# Changing a two-helix minibinder against QueH

The starting design is a 63-residue minibinder that lays two helices against a mostly helical patch of epoxyqueuosine reductase QueH. All structures and binding effects here are predictions, and none has been measured.

Target sequence: MIDLQEILANMNPNQKINYDRVMQQMAKVWEKESVRPSILMHVCCAPCSTYTLEYLTQFADITVYFANSNIHPKDEYHRRAYVTQQFVSEFNAKTGNTVQFLEADYVPNEYVRQVRGLEEEPEGGDRCRVCFDYRLDKTAQKAVELGFDYFASALTISPHKNSQTINDVGIDVQKVYTTKYLPSDFKKNNGYRRSVEMCEEYDIYRQCYCGCVYAAKMQGIDLVQVKKDAKAFMADKDLDNDFTHIRFSYRGDEM

Starting binder: MSLKEILKYIFDFIKMLLRRFIRFIADNPNPSGEEILKFFQELKEIFLAFEKRILRKIERYLQ

Predicted structure:
């Protein structure tokens, strides 16, 4: 399996890297070698998994990894987890894909400890970089545990997140794991517009904040109302049983 | 991270290194001296990167 560092070695180290082009070059190698890699892709929410799944399923076998202990309150975490699974299920039914879903433990106190001292940082600053590192580290570790070829992030679809920062974090995380990072810039080629179109097509709930309590307070988000809305949404839903058909099936048994 | 979480992180890293060593042996049953040196240089780089990351986690825990 190609490593992104083989491609980067032929580039000027001081130039801004077009990570969409790097990803496309890696996909060309997969096609030439007639392989479909397995990818564990971190997603924060259903909207960020729309165009990213449409694009990546052309070349790869994708498992969505929902590792988002940064989301507060817990009821909103459950709503986003549910909506993401609902989207994956509908996407598979509509397109004939077999995308799977895997959820990390929800440990919000671990997130709070990770960002201690950074509560007052502006959005997109040092707190968000730690948040990306935390979630990508979880994803890489799980990818090694389960034998995935790559770990990746759908976060580069967001117009509010710096793709260079996310990819820098992914490359740094890759250094300590035996799996490889798949870089991206899903904003390229009108990817964000396509994600909005897919949200309308699939009637996807779109959230108004990243999920972090510190960002919510800074933005003046009414967390009491968010909790009420999330509870109402989940009242007739069974997170544990509604999506068993997309639950990840372990594929690394032959090791 | 709590102390328990840090210890689990360290143990998971150790398990990953062991799996990597077993994988190297399985893929290279009669490795050349060059292949052995390259493998251990890679392990050294991984360990140094992990040391840096674990020290940051400990620092945040002590905060």
């Amino acid at each position: 399996m190609i490593d992104l560092q083989e491609i980067l070695a032929n580039m000027n180290p001081n130039q801004k890297i077009n990570y969409d082009r790097v990803m496309q070059q890696m996909a060309k190698v997969w096609e030439k070698e007639s392989v479909r890699p397995s990818i564990l892709m971190h997603v924060c929410c259903a909207p960020c998994s729309t165009y990213t799944l449409e694009y990546l399923t052309q070349f790869a076998d994708i498992t969505v990894y929902f590792a988002n202990s940064n989301i507060h309150p817990k009821d909103e975490y459950h709503r986003r987890a549910y909506v993401t699974q609902q989207f994956v299920s509908e996407f598979n039914a509509k397109t004939g894909n077999t995308v799977q879903f895997l959820e990390a433990d929800y440990v919000p106190n671990e997130y709070v400890r990770q960002v201690r001292g950074l509560e007052e940082e502006p959005e997109g600053g040092d707190r968000c970089r730690v948040c990306f590192d935390y979630r990508l580290d979880k994803t890489a570790q799980k990818a090694v545990e389960l034998g995935f070829d790559y770990f990746a992030s759908a976060l580069t679809i967001s117009p509010h997140k710096n793709s260079q920062t996310i990819n820098d974090v992914g490359i740094d995380v890759q250094k300590v794991y035996t799996t490889k990072y798949l870089p991206s810039d899903f904003k390229k080629n009108n990817g964000y517009r396509r994600s909005v179109e897919m949200c309308e097509e699939y009637d996807i709930y779109r959230q108004c904040y990243c999920g972090c309590v510190y960002a919510a307070k800074m933005q003046g988000i009414d967390l009491v109302q968010v909790k009420k809305d999330a509870k109402a949404f989940m009242a007739d839903k069974d997170l544990d049983n509604d999506f068993t058909h997309i639950r990840f099936s372990y594929r690394g048994d032959e090791m | 991270m709590s102390l328990k979480e840090i210890l689990k992180y360290i143990f998971d890293f150790i398990k990953m290194l062991l799996r990597r060593f077993i994988r190297f042996i399985a893929d290279n049953p009669n490795p050349s001296g060059e292949e052995i040196l390259k493998f251990f240089q890679e392990l050294k780089e991984i360990f140094l990167a992990f040391e840096k990351r674990i020290l940051r986690k400990i620092e945040r825990y002590l905060q």

On the binder's first helix, Glu5 pairs with target Arg113, Tyr9 hydrogen-bonds to target Asp137, and Met16 rests against target Val176 and Thr178. On the second, Arg53 forms salt bridges with target Asp133, Asp137 and Asp172, while binder Arg56 and Lys57 each pair with one of those aspartates.

## Tyr9 to Met

Tyr9 to Met in the binder is expected to lower affinity for the target. Tyrosine both touches and hydrogen-bonds to target Asp137, whereas the methionine variant cannot be placed reliably. Methionine has neither the ring nor the hydroxyl, and either loss could matter. Tyr9 stays.

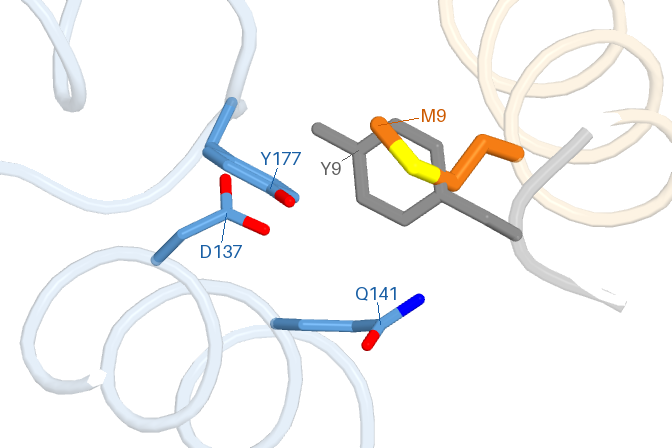
Tyr9 to Met near target Asp137, Gln141 and Tyr177, with the old side chain gray, the new one orange and target residues blue. Dashes in these pictures mark polar contacts in a single prediction; the text follows the consensus of the predictions, so the two can differ.

## Ile46 to Trp, Arg53 to Ala and Arg60 to His

This variant's predicted grip is far looser than the starting design's. Beforehand, Ile46 grazes target Lys175 and Val176, Arg53 bridges the three aspartates, and Arg60 leans on target Gln114. Afterward, no dependable binding arrangement emerges. Losing the salt bridges is a plausible cause, but these three second-helix changes cannot be separated. None is kept.

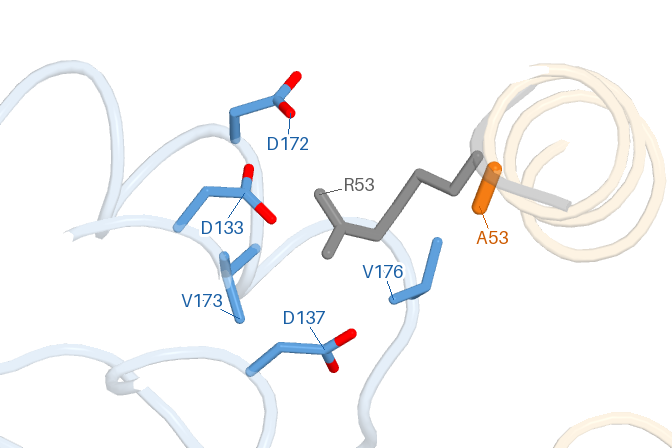
Arg53 to Ala, overlaid on the earlier pose, with target Asp133, Asp137, Asp172 and Val176.

## Arg23 to Gly

Arg23 to Gly leaves the binder's modelled hold about as it was. Neither residue makes a lasting target contact from this first-helix position, which probably explains the tolerance. Arg23 stays.

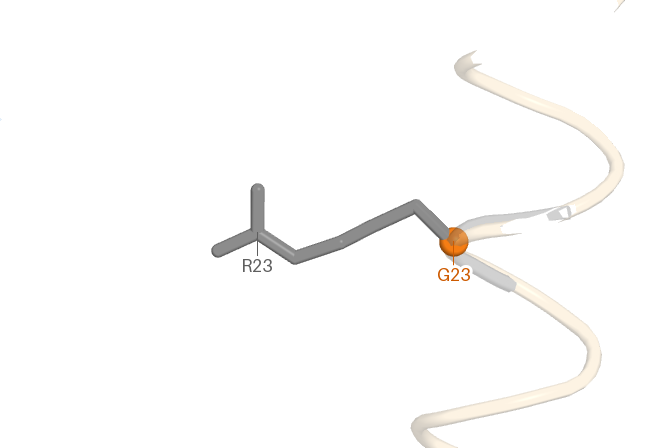
Arg23 to Gly, with the old binder overlaid on the new pose and no target residue near enough to draw.

## Arg56 to Tyr

Arg56 to Tyr is expected to raise affinity. This second-helix position trades a salt bridge with target Asp172 for packing against target Asp133. Elsewhere, binder Tyr9 gains contact with target Val176, and binder Met16 loses target Thr178. The broad ring may seat the helix better, although the contacts do not show why that would outweigh a salt bridge. This becomes the best design so far.

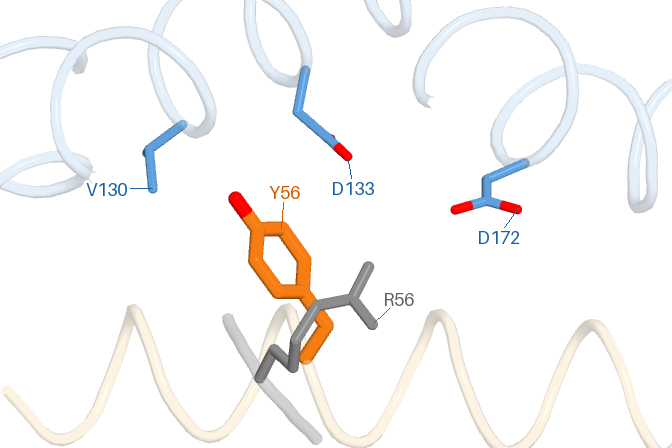
Arg56 to Tyr beside target Val130, Asp133 and Asp172.

## Ile46 to Ser

The Ile46 to Ser variant's computed grip is tighter than before. Isoleucine only brushes target Lys175 and Val176, while serine hydrogen-bonds to the Lys175 backbone. A small hydroxyl-bearing side chain seems a better partner for this polar backbone than a branched hydrocarbon.

Other contacts move too. The binder's Met1 backbone bonds to target Glu110, and its Met16 reaches target Tyr177 and Thr178. Binder Tyr9 and Tyr56 lose their new packing, and binder Arg60 loses a bond to the target's Gln114 backbone. Ser46 is carried forward.

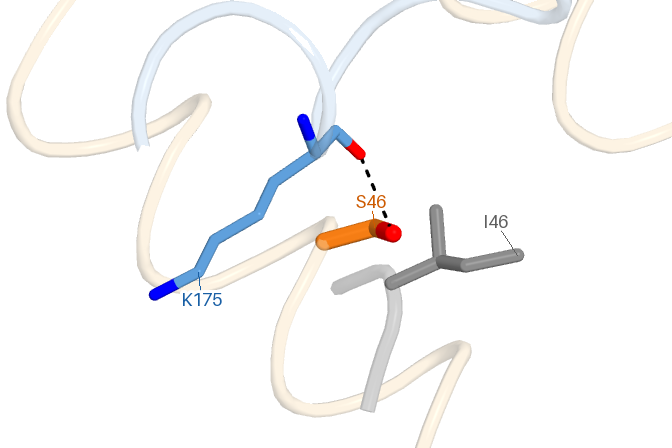
Ile46 to Ser beside target Lys175.

## Glu5 to Asp, Arg20 to Val and Tyr56 to Arg

Together, these changes leave the predicted hold tighter than in the best design so far. Glu5 by now lacks its original salt bridge. The shorter Asp5 restores that pairing with target Arg113, though it remains near the like-charged target Glu110. Further along the first helix, Val20 packs against target Thr178, replacing Arg20's bond to the target's Lys175 backbone. Position 56 gives up tyrosine's current contacts, target Val130 and the Gln114 backbone, and pairs with target Asp172 again.

The binder also shifts. Its Met1 backbone switches from target Glu110 to the Arg113 backbone, its Tyr9 regains the bond to target Asp137, and its Met16 leaves target Val176 and Thr178 for Val144. No single change can take the credit, and all three are kept.

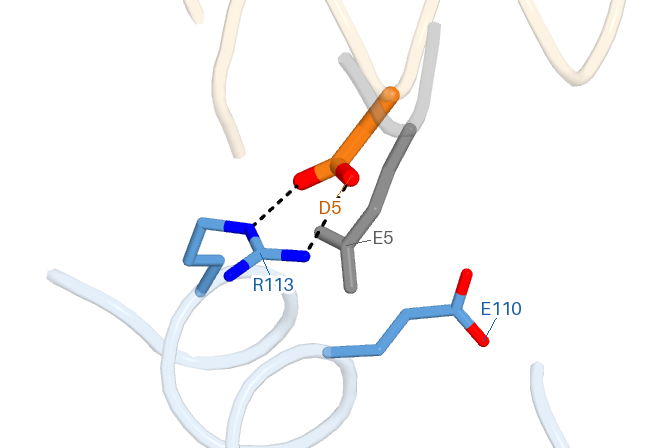
Glu5 to Asp near target Glu110 and Arg113, with the old binder overlaid on the new pose.

## Lys8 to Thr, Glu45 to Ser and Phe50 to Ile

These changes are expected to lower affinity sharply. Beforehand, Lys8 has no regular partner, Glu45 hardly reaches target Lys175, and Phe50 lies against target Val176. The variant has no trustworthy placement. Lost aromatic packing could contribute, as could the weaker helix preference of threonine and serine. All three are dropped.

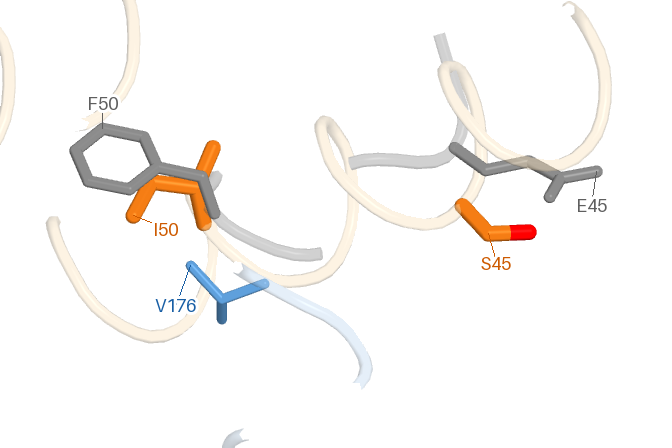
Phe50 to Ile and Glu45 to Ser with target Val176.

## Asp5 to Asn

The Asp5 to Asn variant's modelled grip is far looser than before. Asparagine keeps roughly the same shape but lacks the charge that pairs with target Arg113, and the binder no longer docks convincingly. That attraction apparently matters more than any repulsion from target Glu110. Asp5 stays.

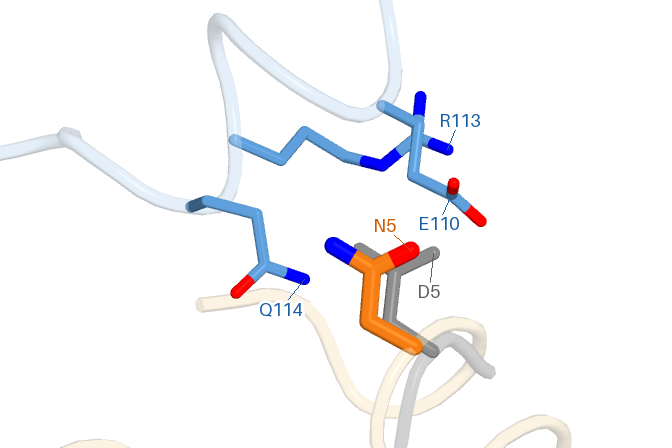
Asp5 to Asn, overlaid on the earlier pose, with target Glu110, Arg113 and Gln114.

## Arg53 to Glu

Arg53 to Glu leaves the predicted hold far looser. Arginine pairs with target Asp133, Asp137 and Asp172 and rests against Val176, while the variant has no reliable pose. Putting a carboxylate into this acidic cluster probably turns attraction into repulsion. Arg53 stays.

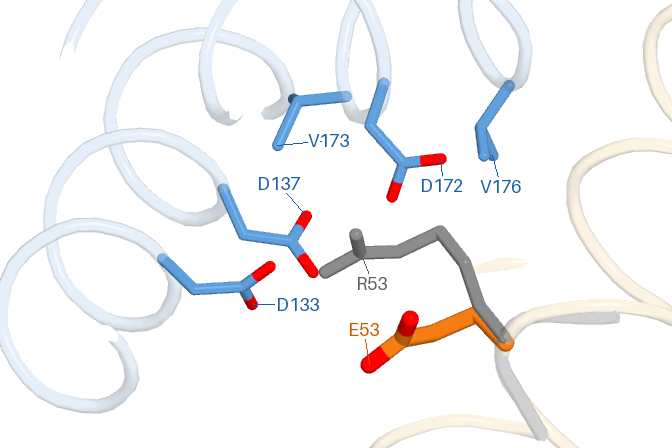
Arg53 to Glu, overlaid on the earlier pose, among target Asp133, Asp137, Asp172 and Val176.

## Ser46 to Asp

Ser46 to Asp is expected to lower affinity greatly. Serine's hydrogen bond now goes to the backbone of target Val176, and with aspartate the binder's position becomes uncertain. A likely reason is that serine can donate a hydrogen bond to a backbone carbonyl, whereas charged aspartate cannot and is costly to bury. Ser46 stays.

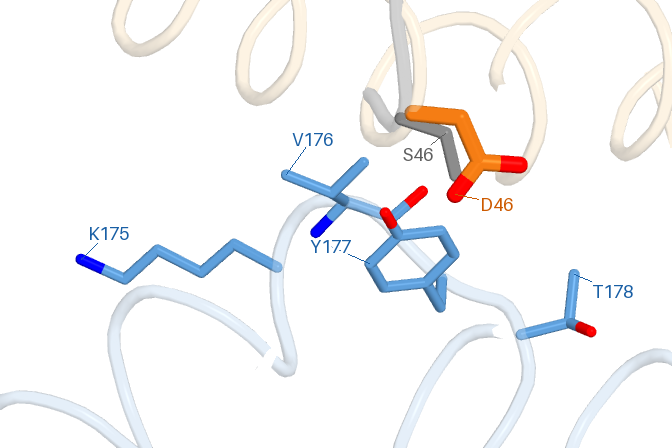
Ser46 to Asp, overlaid on the earlier pose, beside target Lys175, Val176, Tyr177 and Thr178.

## Met1 to Thr, Arg53 to His and Arg60 to Lys

This variant's computed grip is much looser than that of the best design so far. Beforehand, Met1 bonds backbone to backbone with target Arg113, Arg53 holds the aspartate cluster, and Arg60 bonds to the backbone of target Gln114 and Arg116. The new contacts cannot be assigned with confidence. Shorter, mostly neutral histidine is a plausible culprit, but it is not tested alone. None is kept.

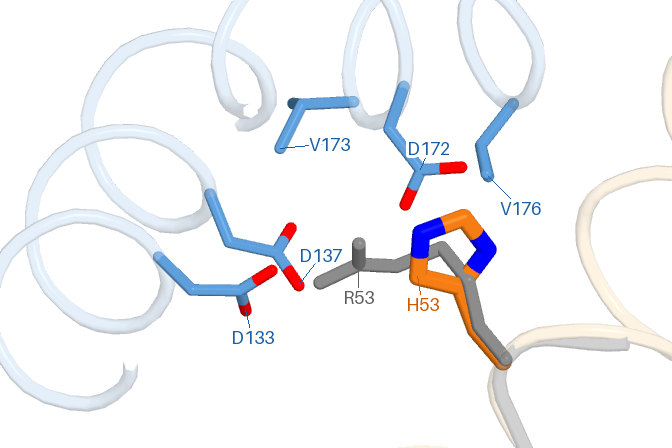
Arg53 to His, overlaid on the earlier pose, with target Asp133, Asp137, Asp172 and Val176.

## Met16 to Leu

Met16 to Leu leaves the modelled hold tighter. Methionine touches target Val144 and Tyr177, and leucine keeps both while adding Gln141 and Glu145. Binder Phe13 also meets target Tyr177, and binder Met1 meets target Gln114. Leucine's branched, less flexible side chain appears to fit this surface more fully. Leu16 is carried forward.

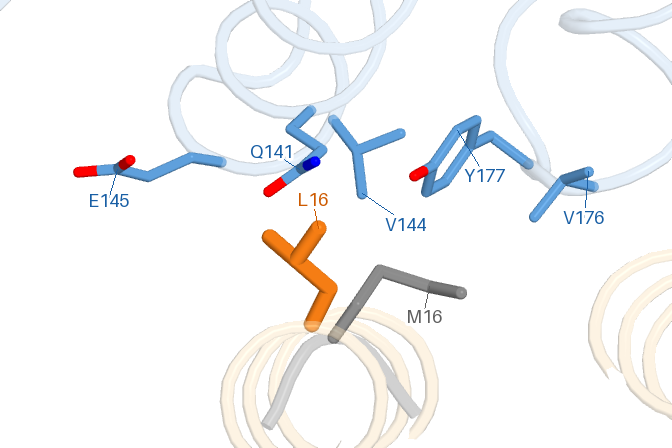
Met16 to Leu with target Gln141, Val144, Glu145 and Tyr177.

## Gly33 to Lys

Gly33 to Lys is expected to leave affinity essentially intact. Neither residue engages the target consistently from this spot early in the second helix, so the added charge presumably has nothing to pair with. Gly33 stays.

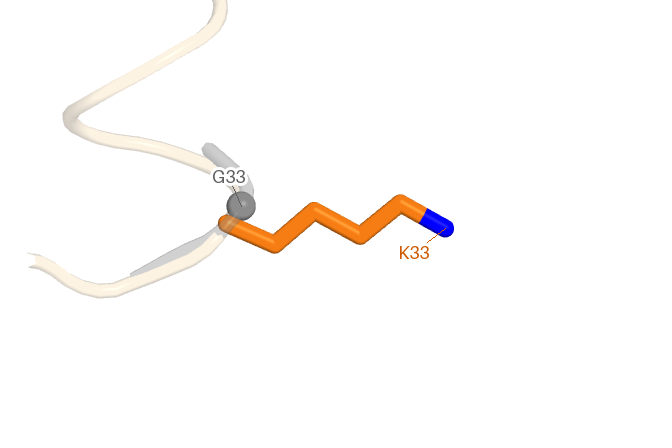
Gly33 to Lys, with no target residue near enough to draw.

## Tyr9 to Asn, Arg19 to His and Val20 to Ser

This variant's predicted grip is far looser than before. Asn9 loses tyrosine's contacts with target Asp137. His19 still touches target Glu145, and Ser20 keeps contact with target Thr178 while adding a hydrogen bond. Elsewhere, binder Phe13 loses target Tyr177, and binder Arg53 loses target Asp172 and Val176. The earlier Tyr9 to Met result makes position 9 a suspect, without clearing the other changes. All three are dropped.

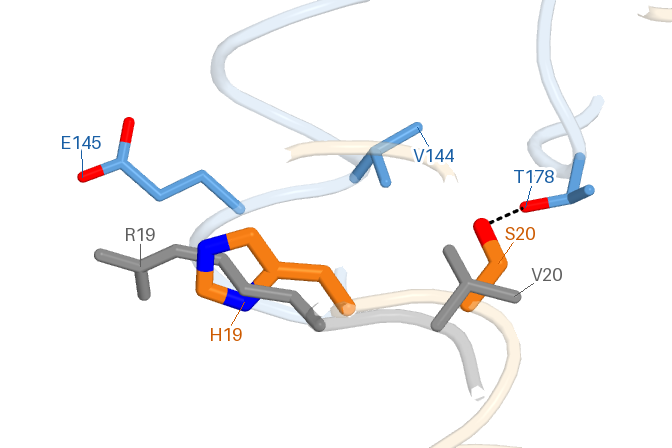
Val20 to Ser and Arg19 to His near target Val144, Glu145 and Thr178.

## Lys15 to Arg

Lys15 to Arg leaves the computed hold about as it was. The swap preserves charge at a first-helix position with no persistent target contact either way. Binder Phe13 loses its contact with target Tyr177, at no evident cost. Lys15 stays.

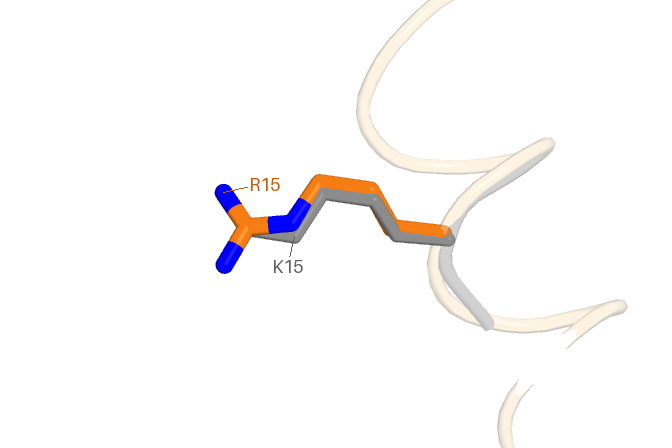
Lys15 to Arg, with no target residue near enough to draw.

## What QueH wants from a binder

The best design overall carries Glu5 to Asp, Met16 to Leu, Arg20 to Val and Ile46 to Ser, with position 56 back at arginine. It is predicted to bind far better than the start, with a confidently modelled interface.

Final binder: MSLKDILKYIFDFIKLLLRVFIRFIADNPNPSGEEILKFFQELKESFLAFEKRILRKIERYLQ

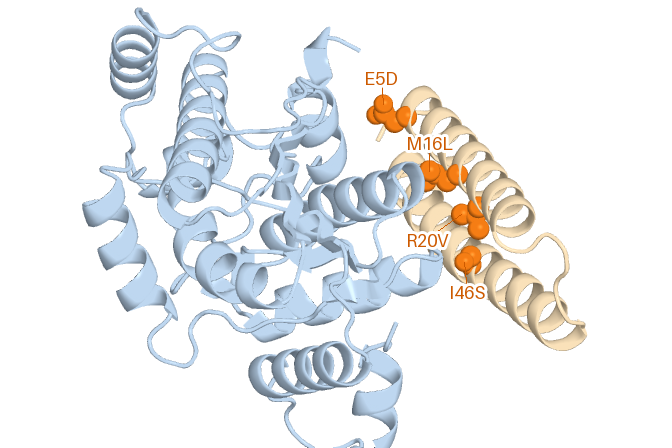
The final complex, with the target pale blue, the binder pale orange and side chains that differ from the start as orange spheres.

The predictions favor matching charge at two sites: binder Arg53 among target Asp133, Asp137 and Asp172, and an acidic binder residue 5 beside target Arg113. They also favor tyrosine at 9 against target Asp137, leucine at 16 against target Val144 and Tyr177, and a small hydrogen-bond donor, serine, at 46 beside the target backbone.

Binder Phe13, Val20 and Phe50 add packing and Arg60 adds backbone bonds, though their individual value is untested. Position 56 accepts arginine or tyrosine. Positions 15 and 33 tolerate the changes tried. So does 23 early on, but the final Arg23 bonds to the backbone of target Val144 and Glu145, so that freedom may not persist.

The predictions argue against reversing the charge at binder position 53, neutralizing 5, putting aspartate at 46 or giving up the tyrosine at 9.